# Variants of an antibody Fv against a biotin-requiring enzyme

The target was a biotin-requiring enzyme from Bacillaceae.

Target sequence, possibly a single domain (residues cited without a prefix): MHGYELVVSPCEGVVEEISIGERSRVYEWESLFKIRTENGELENVAIGVSGLVHSLEVSEGEEVIAGMVMAQLQEDVVISGSD

Starting Fv (heavy chain H:, light chain L:, each numbered sequentially): VH: EVQLVESGGGLVQPGGSLRLSCAASGFDFFITRMNWVRQAPGKGLEWVGEIKNGVLTVTTHYAESVKGRFTISRDDSKNSLYLQMNSLKTEDTAVYYCARLNGGGGGEDDDEWERPPWGQGTTVTVSS VL: DIVMTQTPLSLSVTPGQPASISCKSSQSLVNRKGNSYFNWVLQKPGQSPQRLIYEASNRDSGVPDRFSGSGSGTDFTLKISRVEAEDVGVYYCMQGRGLPTFGQGTKLEIK

Modelled complex:
Amino acid sequence: MHGYELVVSPCEGVVEEISIGERSRVYEWESLFKIRTENGELENVAIGVSGLVHSLEVSEGEEVIAGMVMAQLQEDVVISGSD
Amino acid sequence: EVQLVESGGGLVQPGGSLRLSCAASGFDFFITRMNWVRQAPGKGLEWVGEIKNGVLTVTTHYAESVKGRFTISRDDSKNSLYLQMNSLKTEDTAVYYCARLNGGGGGEDDDEWERPPWGQGTTVTVSS
Amino acid sequence: DIVMTQTPLSLSVTPGQPASISCKSSQSLVNRKGNSYFNWVLQKPGQSPQRLIYEASNRDSGVPDRFSGSGSGTDFTLKISRVEAEDVGVYYCMQGRGLPTFGQGTKLEIK
């Protein structure tokens, strides 16, 4: 009742793209961020839950490392037997 | 019942140091990105810096005007935010606010979206 | 740094009349999905600042519906449909796409 789902960076790099904002609707595996790694690759950040963005914790152009919190989500309530 | 209360302001000479405190209550301080924002007399708002916790790390960012002179820290066991100000200049004279700049909040009701809180401010005067 | 430029810097309004404040950013504040990293903040006389509008157009809880925000990209507007005495203060635009920066402020007075 008190925990939020945390979206964390999987890698070190620079936040190149942010696709969410305050109160954005998030769908499962939707691209939320893209991180440019030192190798020049663009890493996609997504999460396997749906919900609303509770907070956005990074800005575009910010350096991040693995495990840094990028966003907090208020996960949708899952009703047993859905689908 | 969300509160931020700054303290530690005062009169200091150029080149001096001062440490500001901000006591937080009514929200989950540990997971919250916290900011210092200042306002010089008769002037507008100026962002000073931020601090946030990650899963494994604590990170800070600063405005260029204070980088290298100011240090932001936090004590999560006391729900407290700090601003250590060194090598103070007259242009650092301002009211200093601690604030959340993004919404969210940790209310009991999941439907409730809270405004980001600001403290009342503490005044720093740098004068010879 | 992203520069935020407000106009006008001062505004005197007869109670009951509308008011409009513009803010321009030096860079786009909108992402591909349409999220605007743009807020309006009000500082009433003798009080701390307080956010009014987030994501360019959404009123925070408790903000009267006479306040409306609009705009996208680099051009944003705050409108007050009928100014009341309690609306007096300084209005700041603010961006959060990069490290936060504020506009210069627009002082709203009642004449």

All complexes described here were modeled, and the binding outcomes drawn from them are predictions, not measurements.

(1) The first round tested H:R33->E in CDR-H1, where the arginine hydrogen-bonded to the backbone of L56. The calculation strongly disfavored the swap, and the starting design remained the parent sequence. No reliable pose emerged. Glutamate cannot donate the same bond, and its charge was probably unwelcome near the target's acidic E57 and E62.

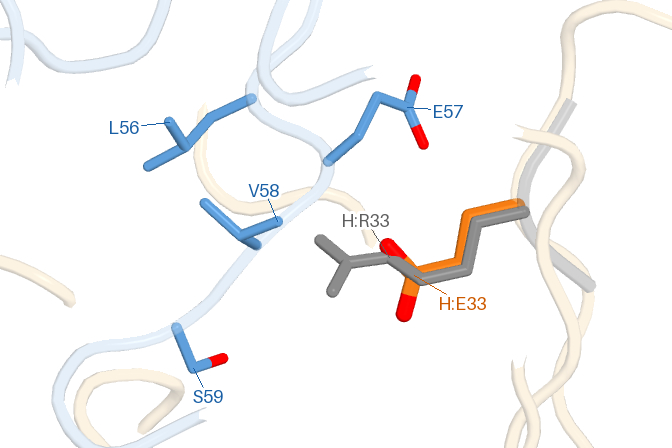
H:R33->E laid onto the parent pose beside target L56 to S59, with the old side chain gray, the new one orange and target residues blue. Throughout, dashed lines are the polar contacts of just the one model drawn; the discussion ignores those that don't recur across predictions.

(2) L:N35->S/L:R97->N altered two light-chain loops. In CDR-L1, L:N35 lay against I20 and G21 and hydrogen-bonded to S24, while L:R97 in CDR-L3 held E60 through packing, a salt bridge and a bond between backbones. The pair was disfavored and set aside. Its new contacts were uncertain. Serine may have been too short for its site, and asparagine lacks the charge for a salt bridge, but the two effects could not be separated.

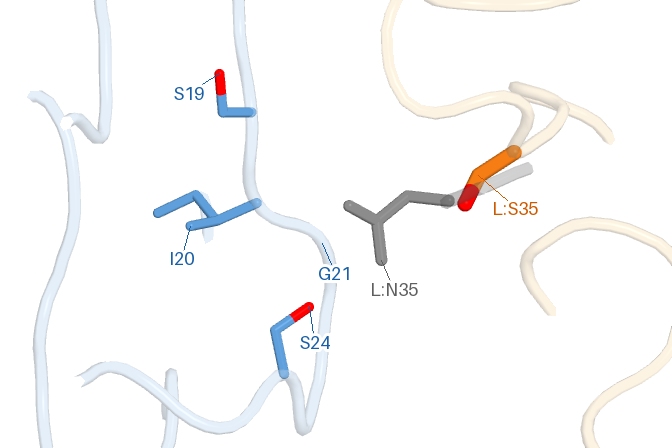
L:N35->S with target S19, I20, G21 and S24.

(3) In CDR-H3, H:G103->E replaced a glycine whose backbone hydrogen-bonded to E22. This variant was heavily disfavored relative to the parent sequence and could not be placed on the target with confidence. A likely cause was repulsion between the added carboxylate and E22, perhaps combined with a poor fit of the longer side chain.

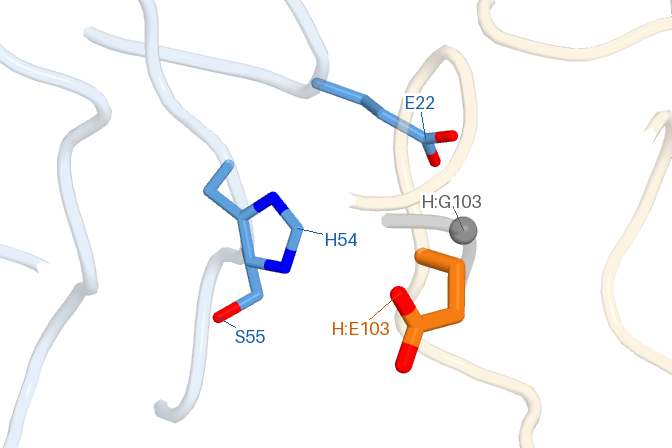
H:G103->E superimposed on the parent pose near target E22, H54 and S55.

(4) The swap L:G98->R put a long, basic side chain into CDR-L3, where glycine had only grazed S59 and E60. The calculation disfavored it, so the glycine stayed. No dependable pose showed whether arginine reached E60. Any attraction between them may have been outweighed by crowding or by the loss of glycine's backbone freedom.

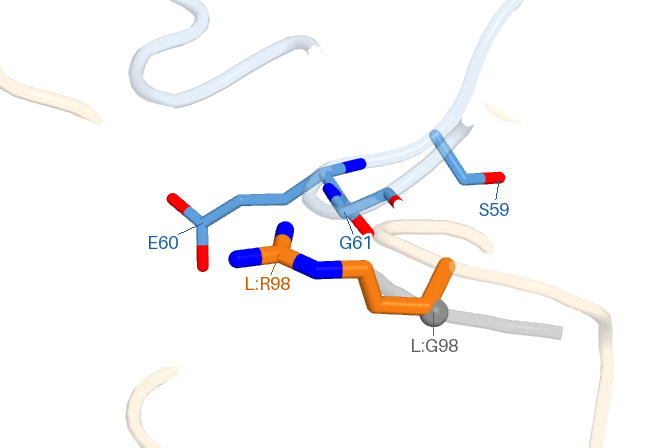
L:G98->R laid onto the parent pose beside target S59, E60 and G61.

(5) The same glycine, at the fringe of S59 and E60, was next exchanged for an aromatic residue in L:G98->F. This swap was strongly disfavored. The binding geometry was again unresolved, but together the two rounds suggested that the position tolerated bulk poorly, with a rigid ring harder to accommodate than a flexible, charged chain.

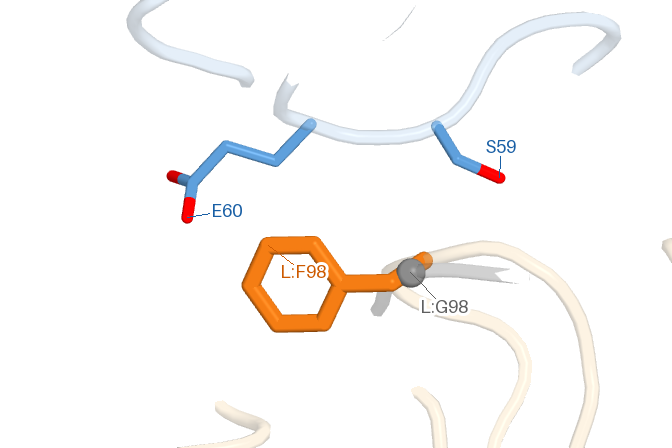
L:G98->F overlaid on the parent pose with target S59 and E60.

(6) H:E108->G/L:R32->S removed two charges. H:E108 in CDR-H3 had no lasting contact with the target, whereas L:R32 in CDR-L1 formed a salt bridge with E17. Favored by the calculation, the variant became the parent sequence. H:G108 likewise made no steady contact, and L:S32 merely brushed E17. Elsewhere, a close approach between the like charges of H:E50 and E62 disappeared, as did the bond from H:K52 to the E57 backbone and the packing of H:H61 on E62. The contacts did not clearly explain the gain. Less repulsion from an acidic target or a more pliable CDR-H3 may have helped, but neither swap was tested alone.

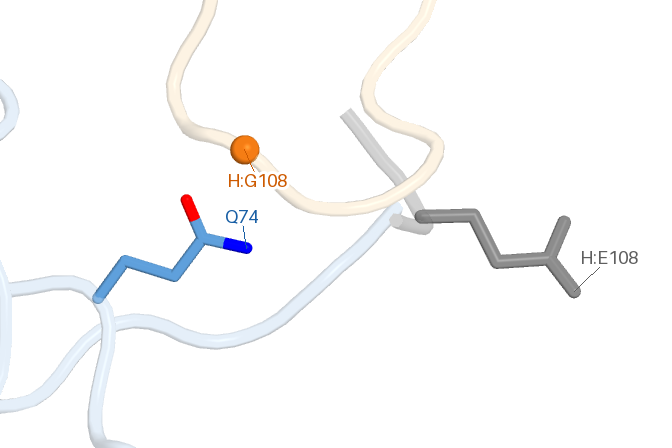
H:E108->G with target Q74, the earlier binder laid onto the variant's pose.

(7) H:R33->K exchanged one basic residue for another in CDR-H1. In the current parent sequence, the arginine formed a salt bridge with E62 and hydrogen-bonded with E57, both through its own backbone and to that of the target. The calculation favored lysine, which was carried forward. H:K33 kept the salt bridge and the bond from its own backbone, but not the bond to the target's. Meanwhile L:K33 gained a salt bridge with E30 and L:Y37 a bond to the I18 backbone, although H:E50 again lay near E62. Lysine plausibly supplied the positive charge in a slimmer form that let other contacts settle.

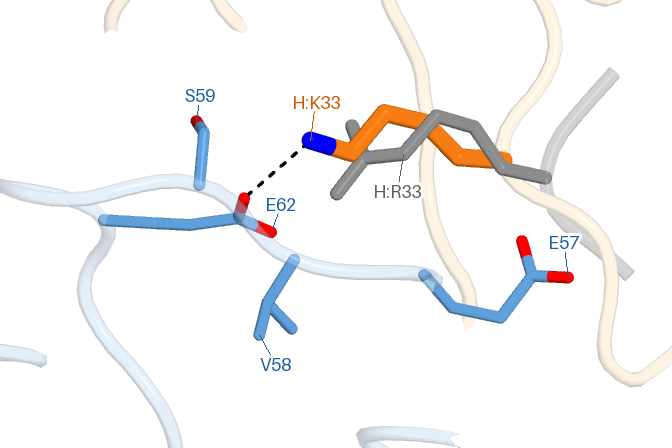
H:R33->K among target E57, V58, S59 and E62.

(8) This round combined H:I31->S/H:G103->T. The CDR-H1 isoleucine rested on V69 and Q72, and the glycine's backbone bonded to E22. The combination was strongly disfavored and was dropped, with no trustworthy model of its interface. Serine would offer less nonpolar surface to V69, and a branched threonine might have distorted CDR-H3; either could have accounted for the result.

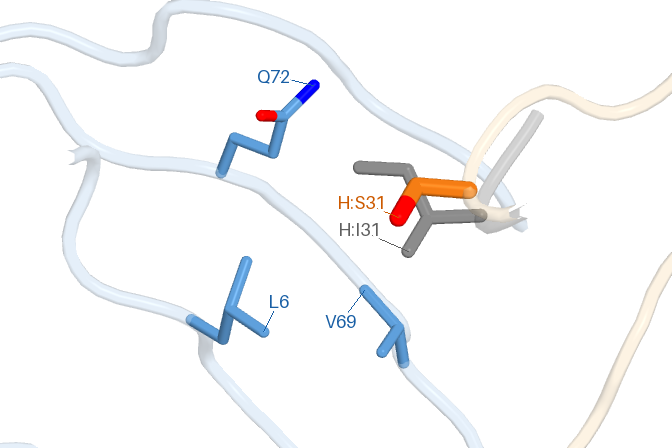
H:I31->S laid onto the parent pose near target L6, V69 and Q72.

(9) In H:G107->H/L:E55->K, the CDR-H3 glycine had no persistent target partner, while L:E55 in CDR-L2 sat against G21 and hydrogen-bonded to the E22 backbone. The calculation disfavored the pair by a wide margin, and the new side chains could not be located reliably. Lysine may have broken the glutamate's contacts, or histidine may have crowded the interface. Adding positive charge against an acidic target evidently did not ensure a predicted gain.

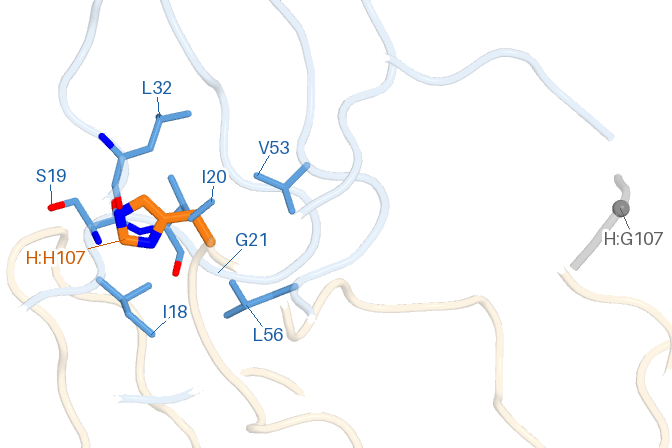
H:G107->H superimposed on the parent pose with target I18 to G21, L32, V53 and L56.

(10) H:G103->P/L:G96->R replaced a glycine in each CDR3. H:G103 bonded to E22 through its backbone, and L:G96 made only glancing contact with S59. The pair was favored and became the new parent sequence. H:P103 nestled against E22 and L56 and formed a backbone-to-backbone hydrogen bond with L56, whereas L:R96 still scarcely reached S59. The backbone of H:G104 took over the bond to E22, that of H:G105 paired with the H54 backbone, and H:V55 gained packing on I65. In exchange, L:Y37 lost its bond to I18, and L:R97 kept only its salt bridge to E60. Proline restricts the backbone far more than glutamate or threonine and may have set the loop in a complementary shape, although a contribution from L:R96 could not be excluded.

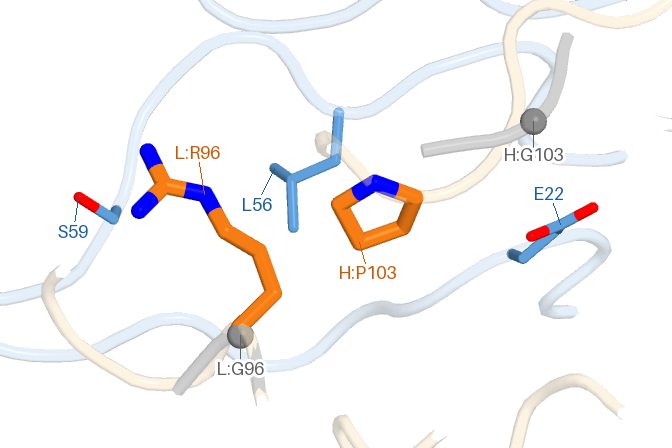
H:G103->P/L:G96->R with target E22, L56 and S59, the earlier binder laid onto the variant's pose.

(11) Both swaps in H:K52->S/H:T59->V fell in CDR-H2. The lysine now lay along E57 and hydrogen-bonded to the V69 backbone, while the threonine lightly touched M68. Strongly disfavored by the calculation, the variant was discarded. Its pose was uncertain, but serine has neither the reach nor the charge of lysine, which offered one explanation. Loss of the threonine hydroxyl offered another.

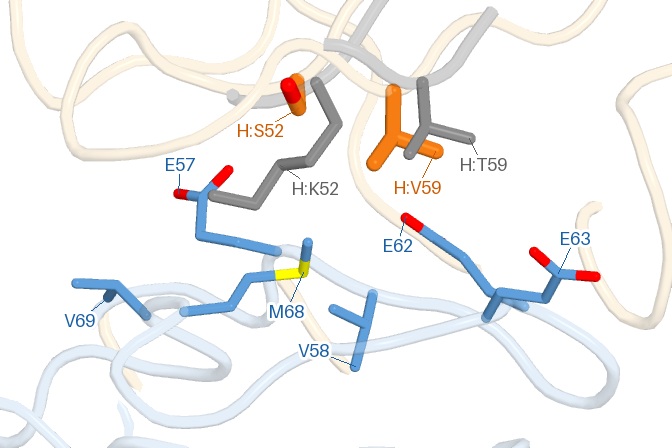
H:K52->S/H:T59->V overlaid on the parent pose near target E57, E62, M68 and V69.

(12) H:W113->Y/L:Y37->L changed two aromatic residues. The CDR-H3 tryptophan covered E22, R23 and H54 and hydrogen-bonded to E22, and the CDR-L1 tyrosine bonded to the I20 backbone. The calculation heavily disfavored these swaps and gave no well-defined complex. Leucine has no hydroxyl to maintain the bond to I20, and tyrosine probably could not reproduce both the breadth and the bonding geometry of the indole. Their shares of the loss remained unknown.

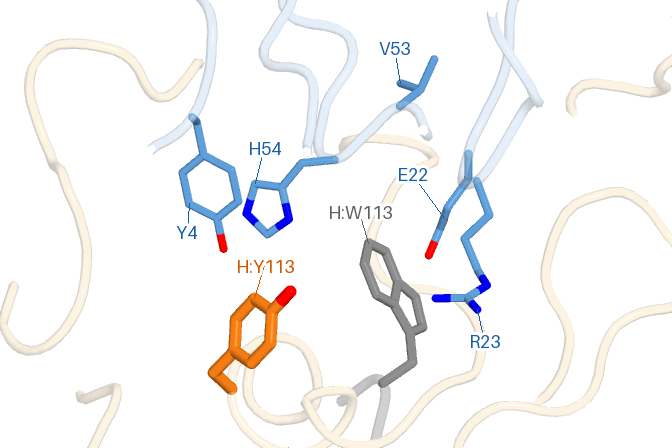
H:W113->Y laid onto the parent pose with target Y4, E22, R23, V53 and H54.

(13) The next pair was H:T59->L/H:G105->N. The threonine had marginal contact with M68, and the CDR-H3 glycine shared a backbone hydrogen bond with H54. This variant was strongly disfavored and was not kept. Yet H:L59 packed against M68, and H:N105 retained the backbone bond while adding packing on H54, so the local contacts did not explain the outcome. The overall pose shifted, suggesting that the larger side chains were accommodated at a cost to the wider fit.

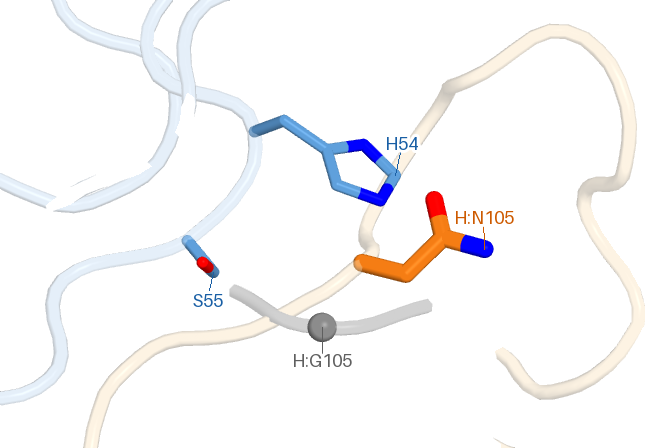
H:G105->N beside target H54 and S55.

(14) H:K33->V/H:T59->R removed a positive charge from CDR-H1 and added one to CDR-H2. H:K33 had paired with E62 and bonded to E57 through its backbone, while H:T59 skimmed M68. The calculation sharply disfavored the change, and no credible pose was obtained. Valine cannot form the salt bridge, and a need for positive charge there would agree with rounds 1 and 7. However, every variant that altered H:T59 had also fared badly, so the arginine may have contributed.

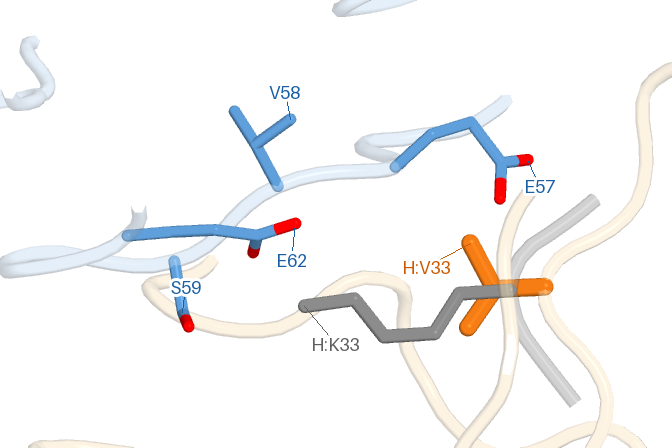
H:K33->V superimposed on the parent pose near target E57, V58, S59 and E62.

(15) L:N35->F/L:R97->L introduced hydrophobic residues where the asparagine had contacted I20 and G21 and hydrogen-bonded to S24, and the arginine had formed a salt bridge with E60. The variant was strongly disfavored, leaving the parent sequence unchanged. L:F35 still rested on I20 and G21, L:L97 lay against E60, and L:E55 gained packing on E22, but the hydrogen bond and salt bridge were gone. Consistent with round 2, one or both polar interactions appeared to matter, and nonpolar contact did not compensate.

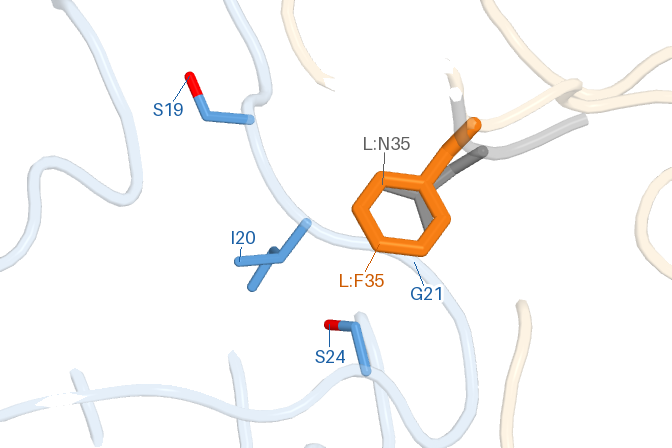
L:N35->F with target S19, I20, G21 and S24.

The highest-ranked design was that of round 10, which carried H:R33->K/H:G103->P/H:E108->G/L:R32->S/L:G96->R. The calculation strongly favored it over the starting design, and its interface was predicted with confidence.

Its sequence was: VH: EVQLVESGGGLVQPGGSLRLSCAASGFDFFITKMNWVRQAPGKGLEWVGEIKNGVLTVTTHYAESVKGRFTISRDDSKNSLYLQMNSLKTEDTAVYYCARLNPGGGGGDDDEWERPPWGQGTTVTVSS VL: DIVMTQTPLSLSVTPGQPASISCKSSQSLVNSKGNSYFNWVLQKPGQSPQRLIYEASNRDSGVPDRFSGSGSGTDFTLKISRVEAEDVGVYYCMQRRGLPTFGQGTKLEIK

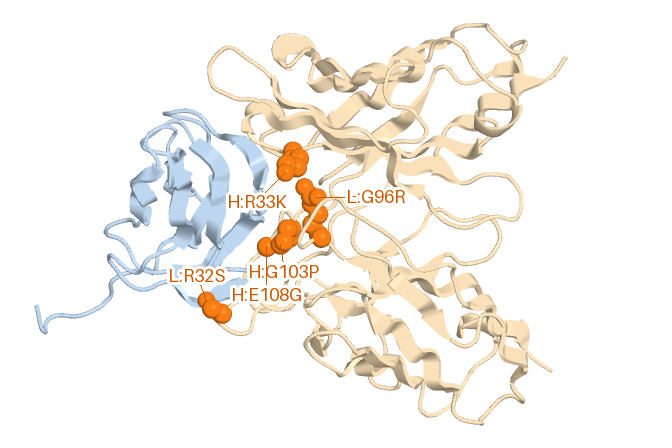
The whole final complex, with the target pale blue, the binder pale orange and side chains that differ from the start as orange spheres.

Overall, the predictions favored a binder that met the target's glutamates with basic side chains in specific places: H:K33 at E62, H:R100 at E57, L:R51 at E22 and L:R97 at E60. Along I18 to S24, the preferred design used the amides of L:N31 and L:N35, the hydroxyl of L:Y37 and the side chain of L:E55 for hydrogen bonds, with the aromatic H:W113 and L:Y54 covering E22 and R23. In CDR-H3, H:N102 and the compact run of H:P103, H:G104 and H:G105 fitted against E22, H54 and L56, largely through backbone bonds. The aliphatic H:I31 and H:V55 packed on the stretch from I65 to Q72, and the long H:K52 spanned E57 and the V69 backbone.

The predictions argued against acidic residues in place of H:K33 or H:P103, and against bulk at L:G98. On the less direct evidence of paired swaps, they also favored keeping H:T59 and H:G105, preserving the size of H:I31, H:K52 and H:W113, and avoiding charge reversal at L:E55 or hydrophobic replacements for the light chain's polar contacts.